Client: Which surface of the target does this minibinder cover?

Consultant: A largely hydrophobic helical face and its neighbouring loops, on a DUF7793 domain-containing protein from Candidatus Amesbacteria. All structures and binding effects here are computed, not measured.

Client: The target sequence is: MPNQVFLGEDGFIHNIVQGDQDATAAQYIHDQTVKLASQLSVSNRPIKILSDLTDIGKVDSNARRIASNIIQETEVNKVAIFGGNRLMRHMVNLVIKATGKTDRVRYFDAFDQAISWLKS

The starting binder is: NFLSSAASILALILIFVYAFNNGDFKAFGEAIERLLEGSDSEEVKRFRRKYADFYEEYKRIKDSGDEDAKERLMEKFERLLEELADILERLNQ

The predicted pose of the binder on its target:
């Protein structure tokens, strides 16, 4: 079950994070997201990202190491995150609050709420 | 720019998910300290003590057969995460 990263007809970058995450999976999400964000930037379009964690599995030590080494300074208009369980919600909110960007990054219970916010 | 702290939102989430999935609450605490970097307020000091108490309790009961104690500990962990989120919100305005 590979991760999916694509630019939707809605104009948003979709990250579908599914299954167990190893180093290859984590690198794929990063590289494809950066690629699509660069395409939007060159076209002077807002970078809006929707991340779906509904079916995320276990994260191994190699994925964690890749994630720790990823440094990205990409200007992003909005990031909506949905899916996952109650503890995932807490961990995601922790990260959001730590960045100080609570008006640009938000967690939602469902796809429709996330889409509505990205459109606003 | 919302990712100026050297890691993407997804990257930070994966770090926390890894630590939690493996029961590595020492690594989880180290990740928390990266988020609290630079703060020495009284509420942050109090939180550090609460997390240390949680971690010591976790070490005592993780291999026990007392499932009720484990459940209560995980409820405590959730409340610690809620408290931390409130602290971080105040630190970042």
């Amino acid at each position: 079950m590979p991760n999916q990263v694509f630019l939707g007809e809605d104009g948003f970058i979709h990250n579908i994070v599914q299954g167990d995450q190893d180093a290859t999976a984590a690198q794929y999400i990063h590289d494809q997201t950066v690629k699509l964000a660069s395409q939007l930037s060159v076209s002077n379009r807002p970078i809006k990202i929707l991340s779906d964690l509904t079916d995320i599995g276990k994260v191994d030590s190699n994925a964690r190491r890749i994630a720790s080494n990823i440094i990205q300074e990409t200007e992003v208009n909005k990031v909506a995150i949905f899916g996952g369980n109650r503890l995932m919600r807490h961990m995601v909110n922790l990260v959001i609050k730590a960045t100080g960007k609570t008006d640009r990054v938000r967690y939602f219970d469902a796809f429709d709420q996330a889409i509505s916010w990205l459109k606003s | 720019n919302f990712l100026s702290s050297a890691a993407s939102i997804l990257a930070l989430i994966l770090i926390f998910v890894y630590a939690f999935n493996n029961g590595d609450f020492k690594a989880f605490g180290e990740a928390i300290e990266r988020l609290l970097e630079g703060s020495d307020s009284e509420e942050v000091k109090r939180f550090r003590r609460k997390y240390a108490d949680f971690y010591e309790e976790y070490k005592r009961i993780k291999d026990s057969g007392d499932e009720d104690a484990k459940e209560r500990l995980m409820e405590k962990f959730e409340r610690l995460l809620e408290e931390l989120a409130d602290i971080l919100e105040r630190l970042n305005q």

Round one makes binder edits I13V and Y18K. I13 rests on the target's V92 and V95, and Y18 on its V59, D60, S61 and R64. What happens?

Consultant: Predicted affinity is lower, and no reliable pose emerges. Shortening I13 or losing the aromatic ring may cost packing. The starting design remains the current lead.

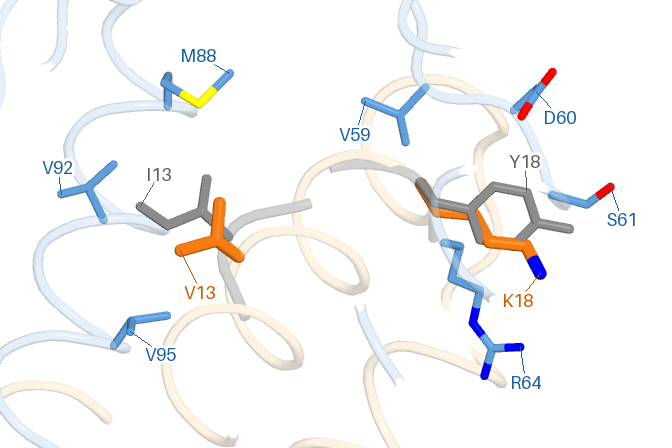
I13V and Y18K overlaid on the earlier pose near target V59, R64 and V95, with old side chains gray, new ones orange and target residues blue. Only one of the repeated predictions is pictured each time, with dashes for its possible hydrogen bonds; only those that persist from model to model count as bonds in the text.

Client: Round two tries I9Y, A11W and E82N. I9 touches target V95, T99 and V105, A11 meets A67, and E82 meets H90.

Consultant: Predicted affinity is about the same, so none is kept. Both aromatics retain the old partners, suggesting room for bulk, while N82 only grazes H90.

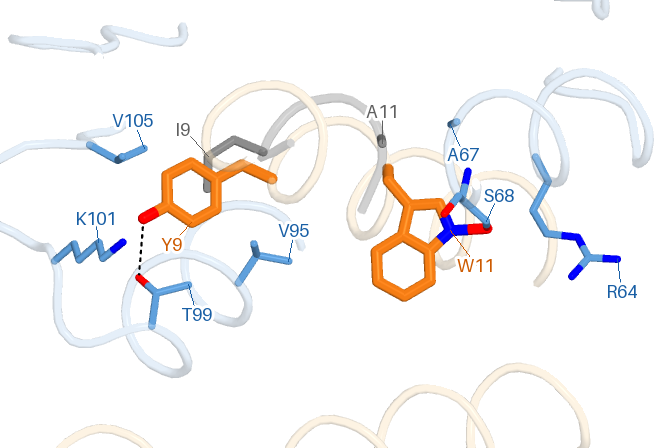
I9Y and A11W with target A67, V95, T99 and V105.

Client: What about F2L and L81G? F2 has no steady partner, and L81 leans on target H90.

Consultant: The modelled interaction gets weaker, with an uncertain pose, and both are dropped. Glycine removes a side chain and may loosen the binder's fourth helix.

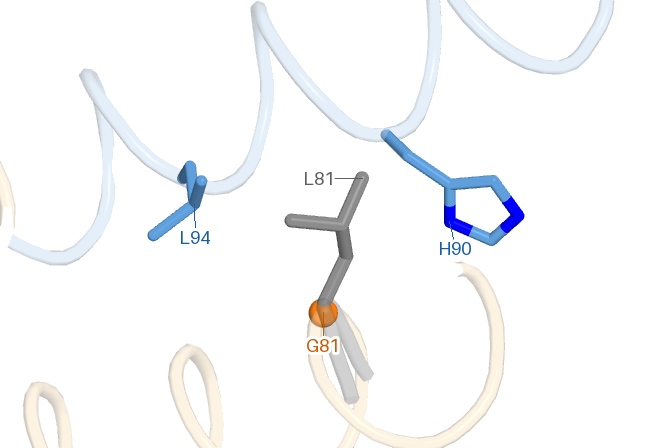
L81G overlaid on the earlier pose by target H90 and L94.

Client: Next come L14F and V17I, in the first helix. L14 touches target V59 and A67; V17 touches V59, M88 and M91.

Consultant: This is expected to be a stronger binder and becomes the current lead. The partners are unchanged, so one or both larger side chains probably fill this hydrophobic patch better.

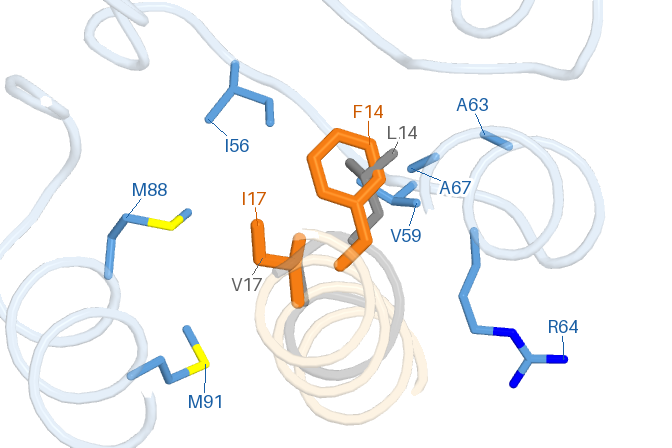
L14F and V17I with target V59, A67, M88 and M91.

Client: And E82S with N92D? E82 lies against target H90, while N92 touches G100 and hydrogen-bonds to the backbone of K97 and A98.

Consultant: Predicted affinity is far lower, so both are discarded. No dependable pose is found, but aspartate cannot donate hydrogen bonds as asparagine does, which may contribute.

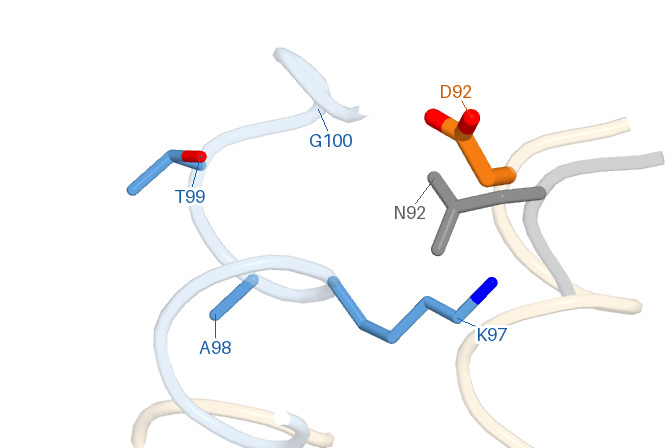
N92D near target K97, A98 and G100.

Client: Round six combines A7V, L12M and F28Q. A7 skims target I71 and Q72, L12 meets V95, and F28 meets M91.

Consultant: It is a poorer predicted binder and is set aside. V7 stays peripheral and M12 keeps V95, but Q28 hardly reaches M91. Losing that nonpolar cover is a plausible cause.

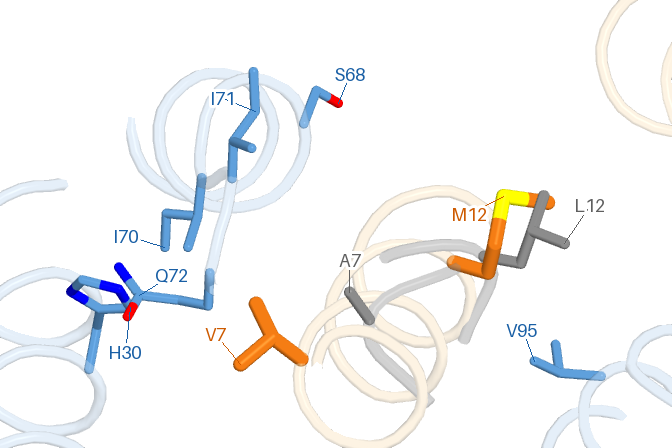
A7V and L12M with target H30, Q72 and V95.

Client: How do L10Q and N21Q fare? L10 has no lasting contact, and N21 rests against target K58.

Consultant: The pair is predicted to stabilize the complex and joins the current lead. Q10 brushes target I29. Binder Q21 keeps K58 and hydrogen-bonds to the backbone of G57 and V59, probably thanks to its longer reach.

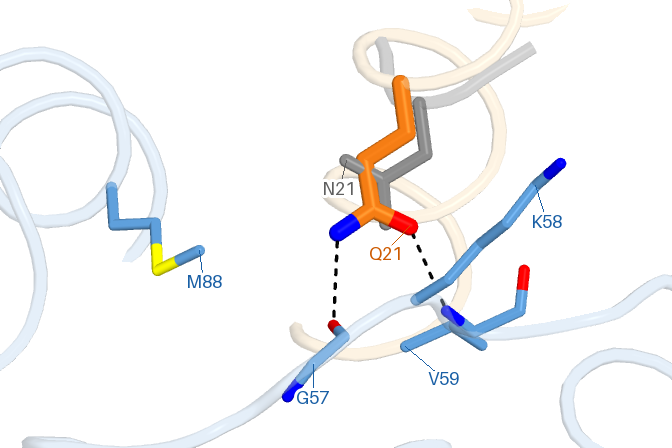
N21Q with target G57, K58 and V59.

Client: Now E78D and E82R. E78 forms a salt bridge with target R86 and touches L87 and H90; E82 also touches H90.

Consultant: The modelled interaction gets much weaker, and neither stays. D78 keeps the bridge and hydrogen-bonds to H90 but loses packing. R82 puts positive charge near R86, which likely repels it.

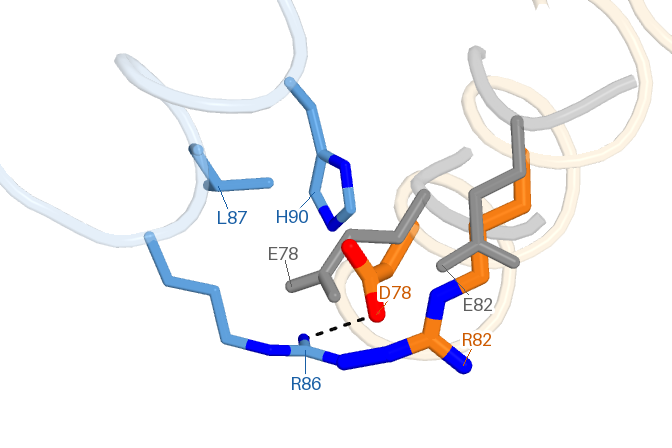
E78D and E82R with target R86, L87 and H90.

Client: Round nine brings I15L and E82I, where the old residues meet target R64 and H90, respectively.

Consultant: Predicted affinity is higher, and both enter the current lead. Each keeps its partner, while binder E78 gains a hydrogen bond to H90. Isoleucine may suit the histidine ring, though either edit could be responsible.

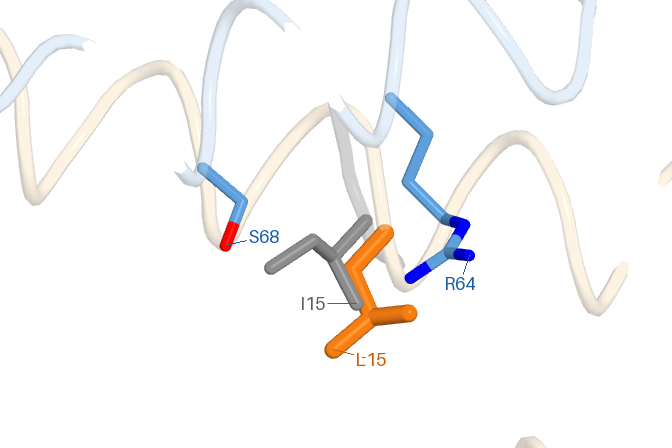
I15L near target R64 and S68.

Client: What of Q10A with E78D? Q10 brushes target I29, and E78 engages R86, L87 and H90.

Consultant: This is expected to be a far weaker binder, so the current lead stands. A10 only grazes A67. D78 keeps its polar links but again packs less, suggesting that glutamate's length matters, though E78D is never tested alone.

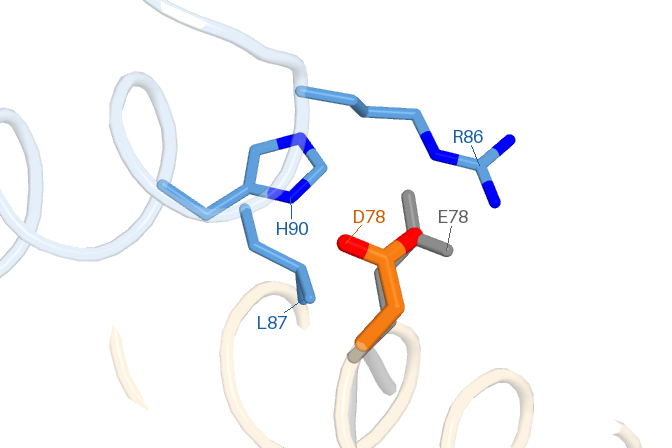
E78D with target R86, L87 and H90.

Client: Then F16V and I17L? F16 covers target M91, L94 and V95; I17 touches V59 and M88.

Consultant: They are predicted to destabilize the complex greatly and are left out. L17 keeps its partners, but V16 loses L94, and binder F28 and L88 also lose contacts. Valine may be too short here.

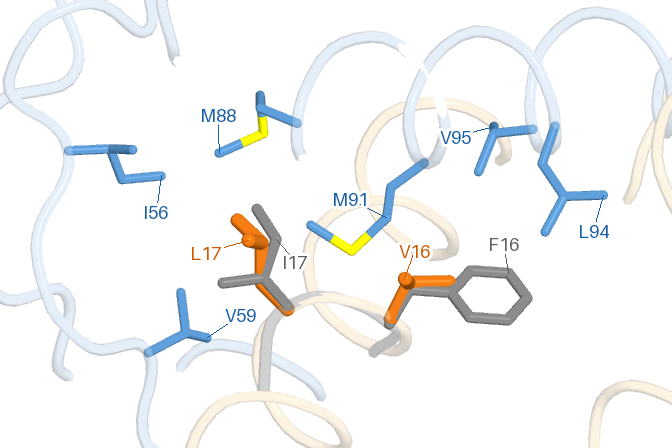
F16V and I17L with target V59, M88, M91, L94 and V95.

Client: Round twelve has A6I and A11S. A6 skims target I49, V76 and V79; A11 sits against A67 and S68.

Consultant: The result is a better predicted binder and the new current lead. I6 settles against V76, S11 hydrogen-bonds to the R64 backbone, and binder Q10 now bonds to the backbone of target A26. Together these may seat the first helix more firmly.

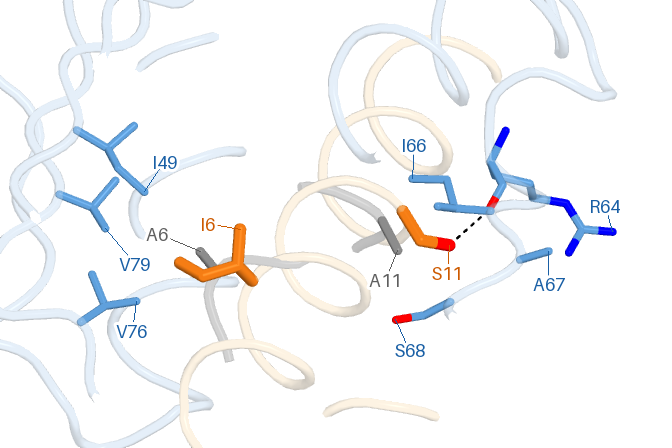
A6I and A11S with target R64, A67 and V76.

Client: Consider N1H, F14W and L81Y. N1 has no steady partner, F14 nestles among target Q21, A26, V59, A63 and R64, and L81 touches H90.

Consultant: Predicted affinity is much lower, and all are rejected. The pose shifts: W14 meets I56, V59 and A67, Y81 reaches M91 and L94, and binder Q10 loses its contacts. Either larger ring could be displacing the binder.

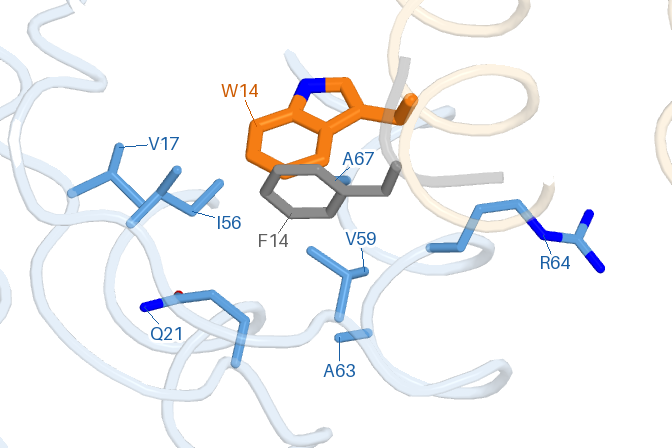
F14W with target Q21, I56, V59 and A67.

Client: How about S11A, L15A and E89Q? S11 bonds to the backbone of target R64, L15 touches that residue, and E89 forms a salt bridge with K97.

Consultant: The modelled interaction is essentially unchanged, so none is adopted. A11 loses the bond, A15 still touches R64, and Q89 hydrogen-bonds to K97. Neither the serine's bond nor the salt bridge appears essential.

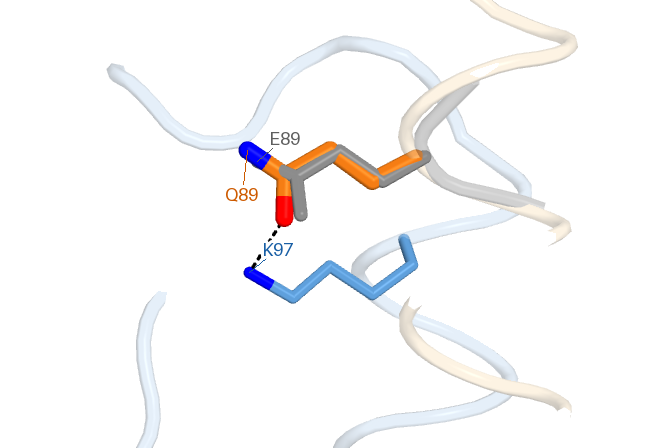
E89Q beside target K97.

Client: Round fifteen introduces L12D and L35D. L12 contacts target V95; L35 contacts L94 and A98.

Consultant: Predicted affinity stays about level, as does the current lead's sequence. D12 still meets V95, and D35 keeps only A98. Charge beside nonpolar residues is usually costly, and the contacts don't explain this tolerance.

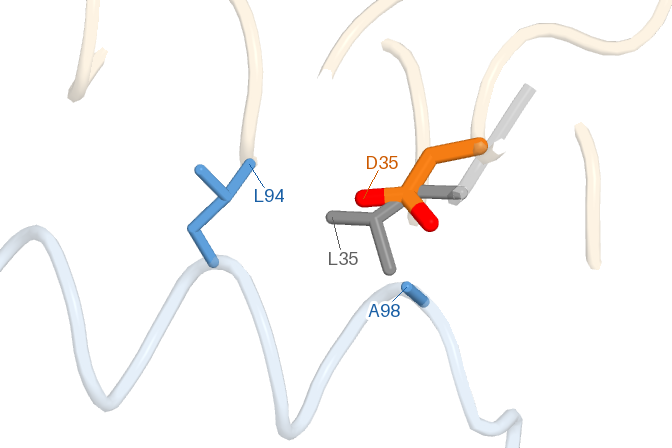
L35D near target L94 and A98.

Client: And L3I, L15M and Q21G? L3 grazes target V76, L15 touches R64, and binder Q21 bonds to the backbone of G57 and V59.

Consultant: That is a far poorer predicted binder and goes no further. M15 keeps R64, but I3 and G21 have no steady partners, and binder Q10 loses its contacts. The missing backbone bonds are a likely contributor.

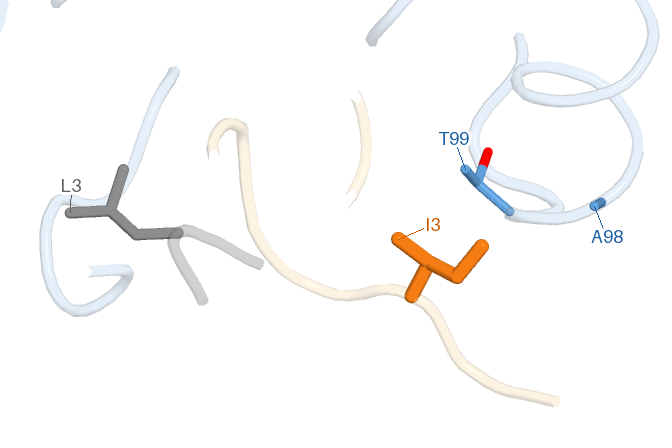
L3I near target A98 and T99, with the old binder overlaid on the new pose.

Client: What follows from L12M, F16L and E89Q? L12 touches target V95, F16 covers M91, L94 and V95, and E89 pairs with K97.

Consultant: The modelled interaction gets stronger, making this the current lead. M12 keeps V95, Q89 hydrogen-bonds to K97, and L16 holds M91 and L94. Unlike valine, leucine still reaches L94, but the contacts don't explain the gain itself.

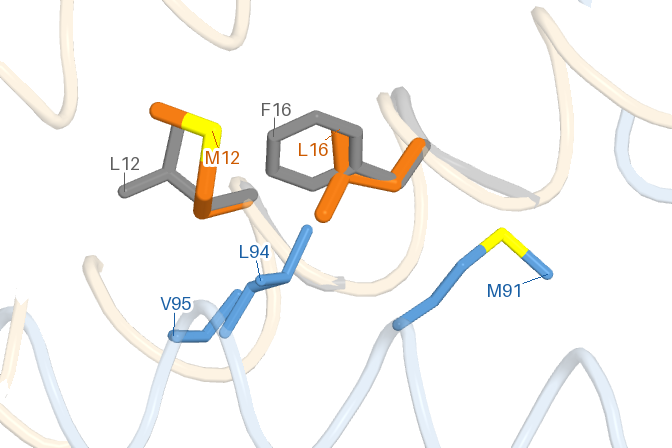
F16L and L12M with target M91, L94 and V95.

Client: Round eighteen tries A7G and A85E. A7 skims target H30, I66 and S68; A85 skims L94 and K97.

Consultant: It is an equally good predicted binder, and neither edit is retained. G7 stays peripheral, while E85 hydrogen-bonds to H90 and forms a salt bridge with K97. The cost of shedding water, or of glycine in a helix, may offset these additions.

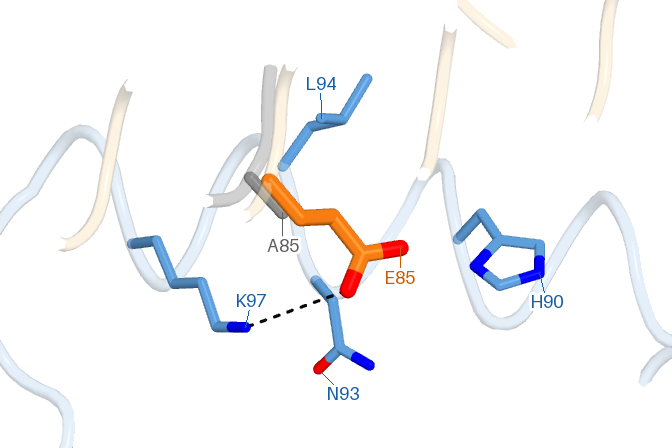
A85E with target H90, N93, L94 and K97.

Client: Which design is best overall?

Consultant: The one from round seventeen, expected to be a far stronger binder than the start, with a confidently modelled interface: NFLSSIASIQSMIFLLIYAFQNGDFKAFGEAIERLLEGSDSEEVKRFRRKYADFYEEYKRIKDSGDEDAKERLMEKFERLLIELADILQRLNQ

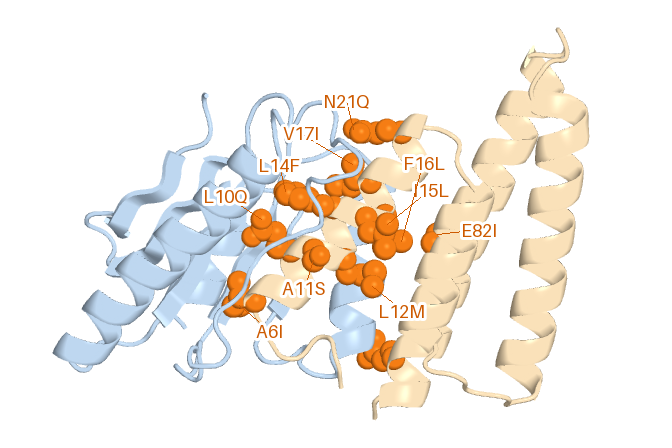
The final complex, with the target pale blue, the binder pale orange and changed side chains as orange spheres.

Client: So what does this target want?

Consultant: The predictions favor a well-fitted hydrophobic core: binder I13, F14, L16, I17, Y18, F20 and F28 over target V59 and the helical face from L87 to V95, with I6 against V76. Around it, they favor glutamines at binder positions 10 and 21 to reach the target's backbone, glutamate at 78 for R86 and H90, and L81 and I82 against H90. Binder positions 11, 12, 15 and 35 look more forgiving.

Since edits come in groups, individual blame is tentative. Still, the predictions disfavor shortening binder positions 10, 16, 21 or 78, placing positive charge near target R86, removing the hydrogen-bond donor at binder position 92, and oversized rings at binder positions 14 and 81.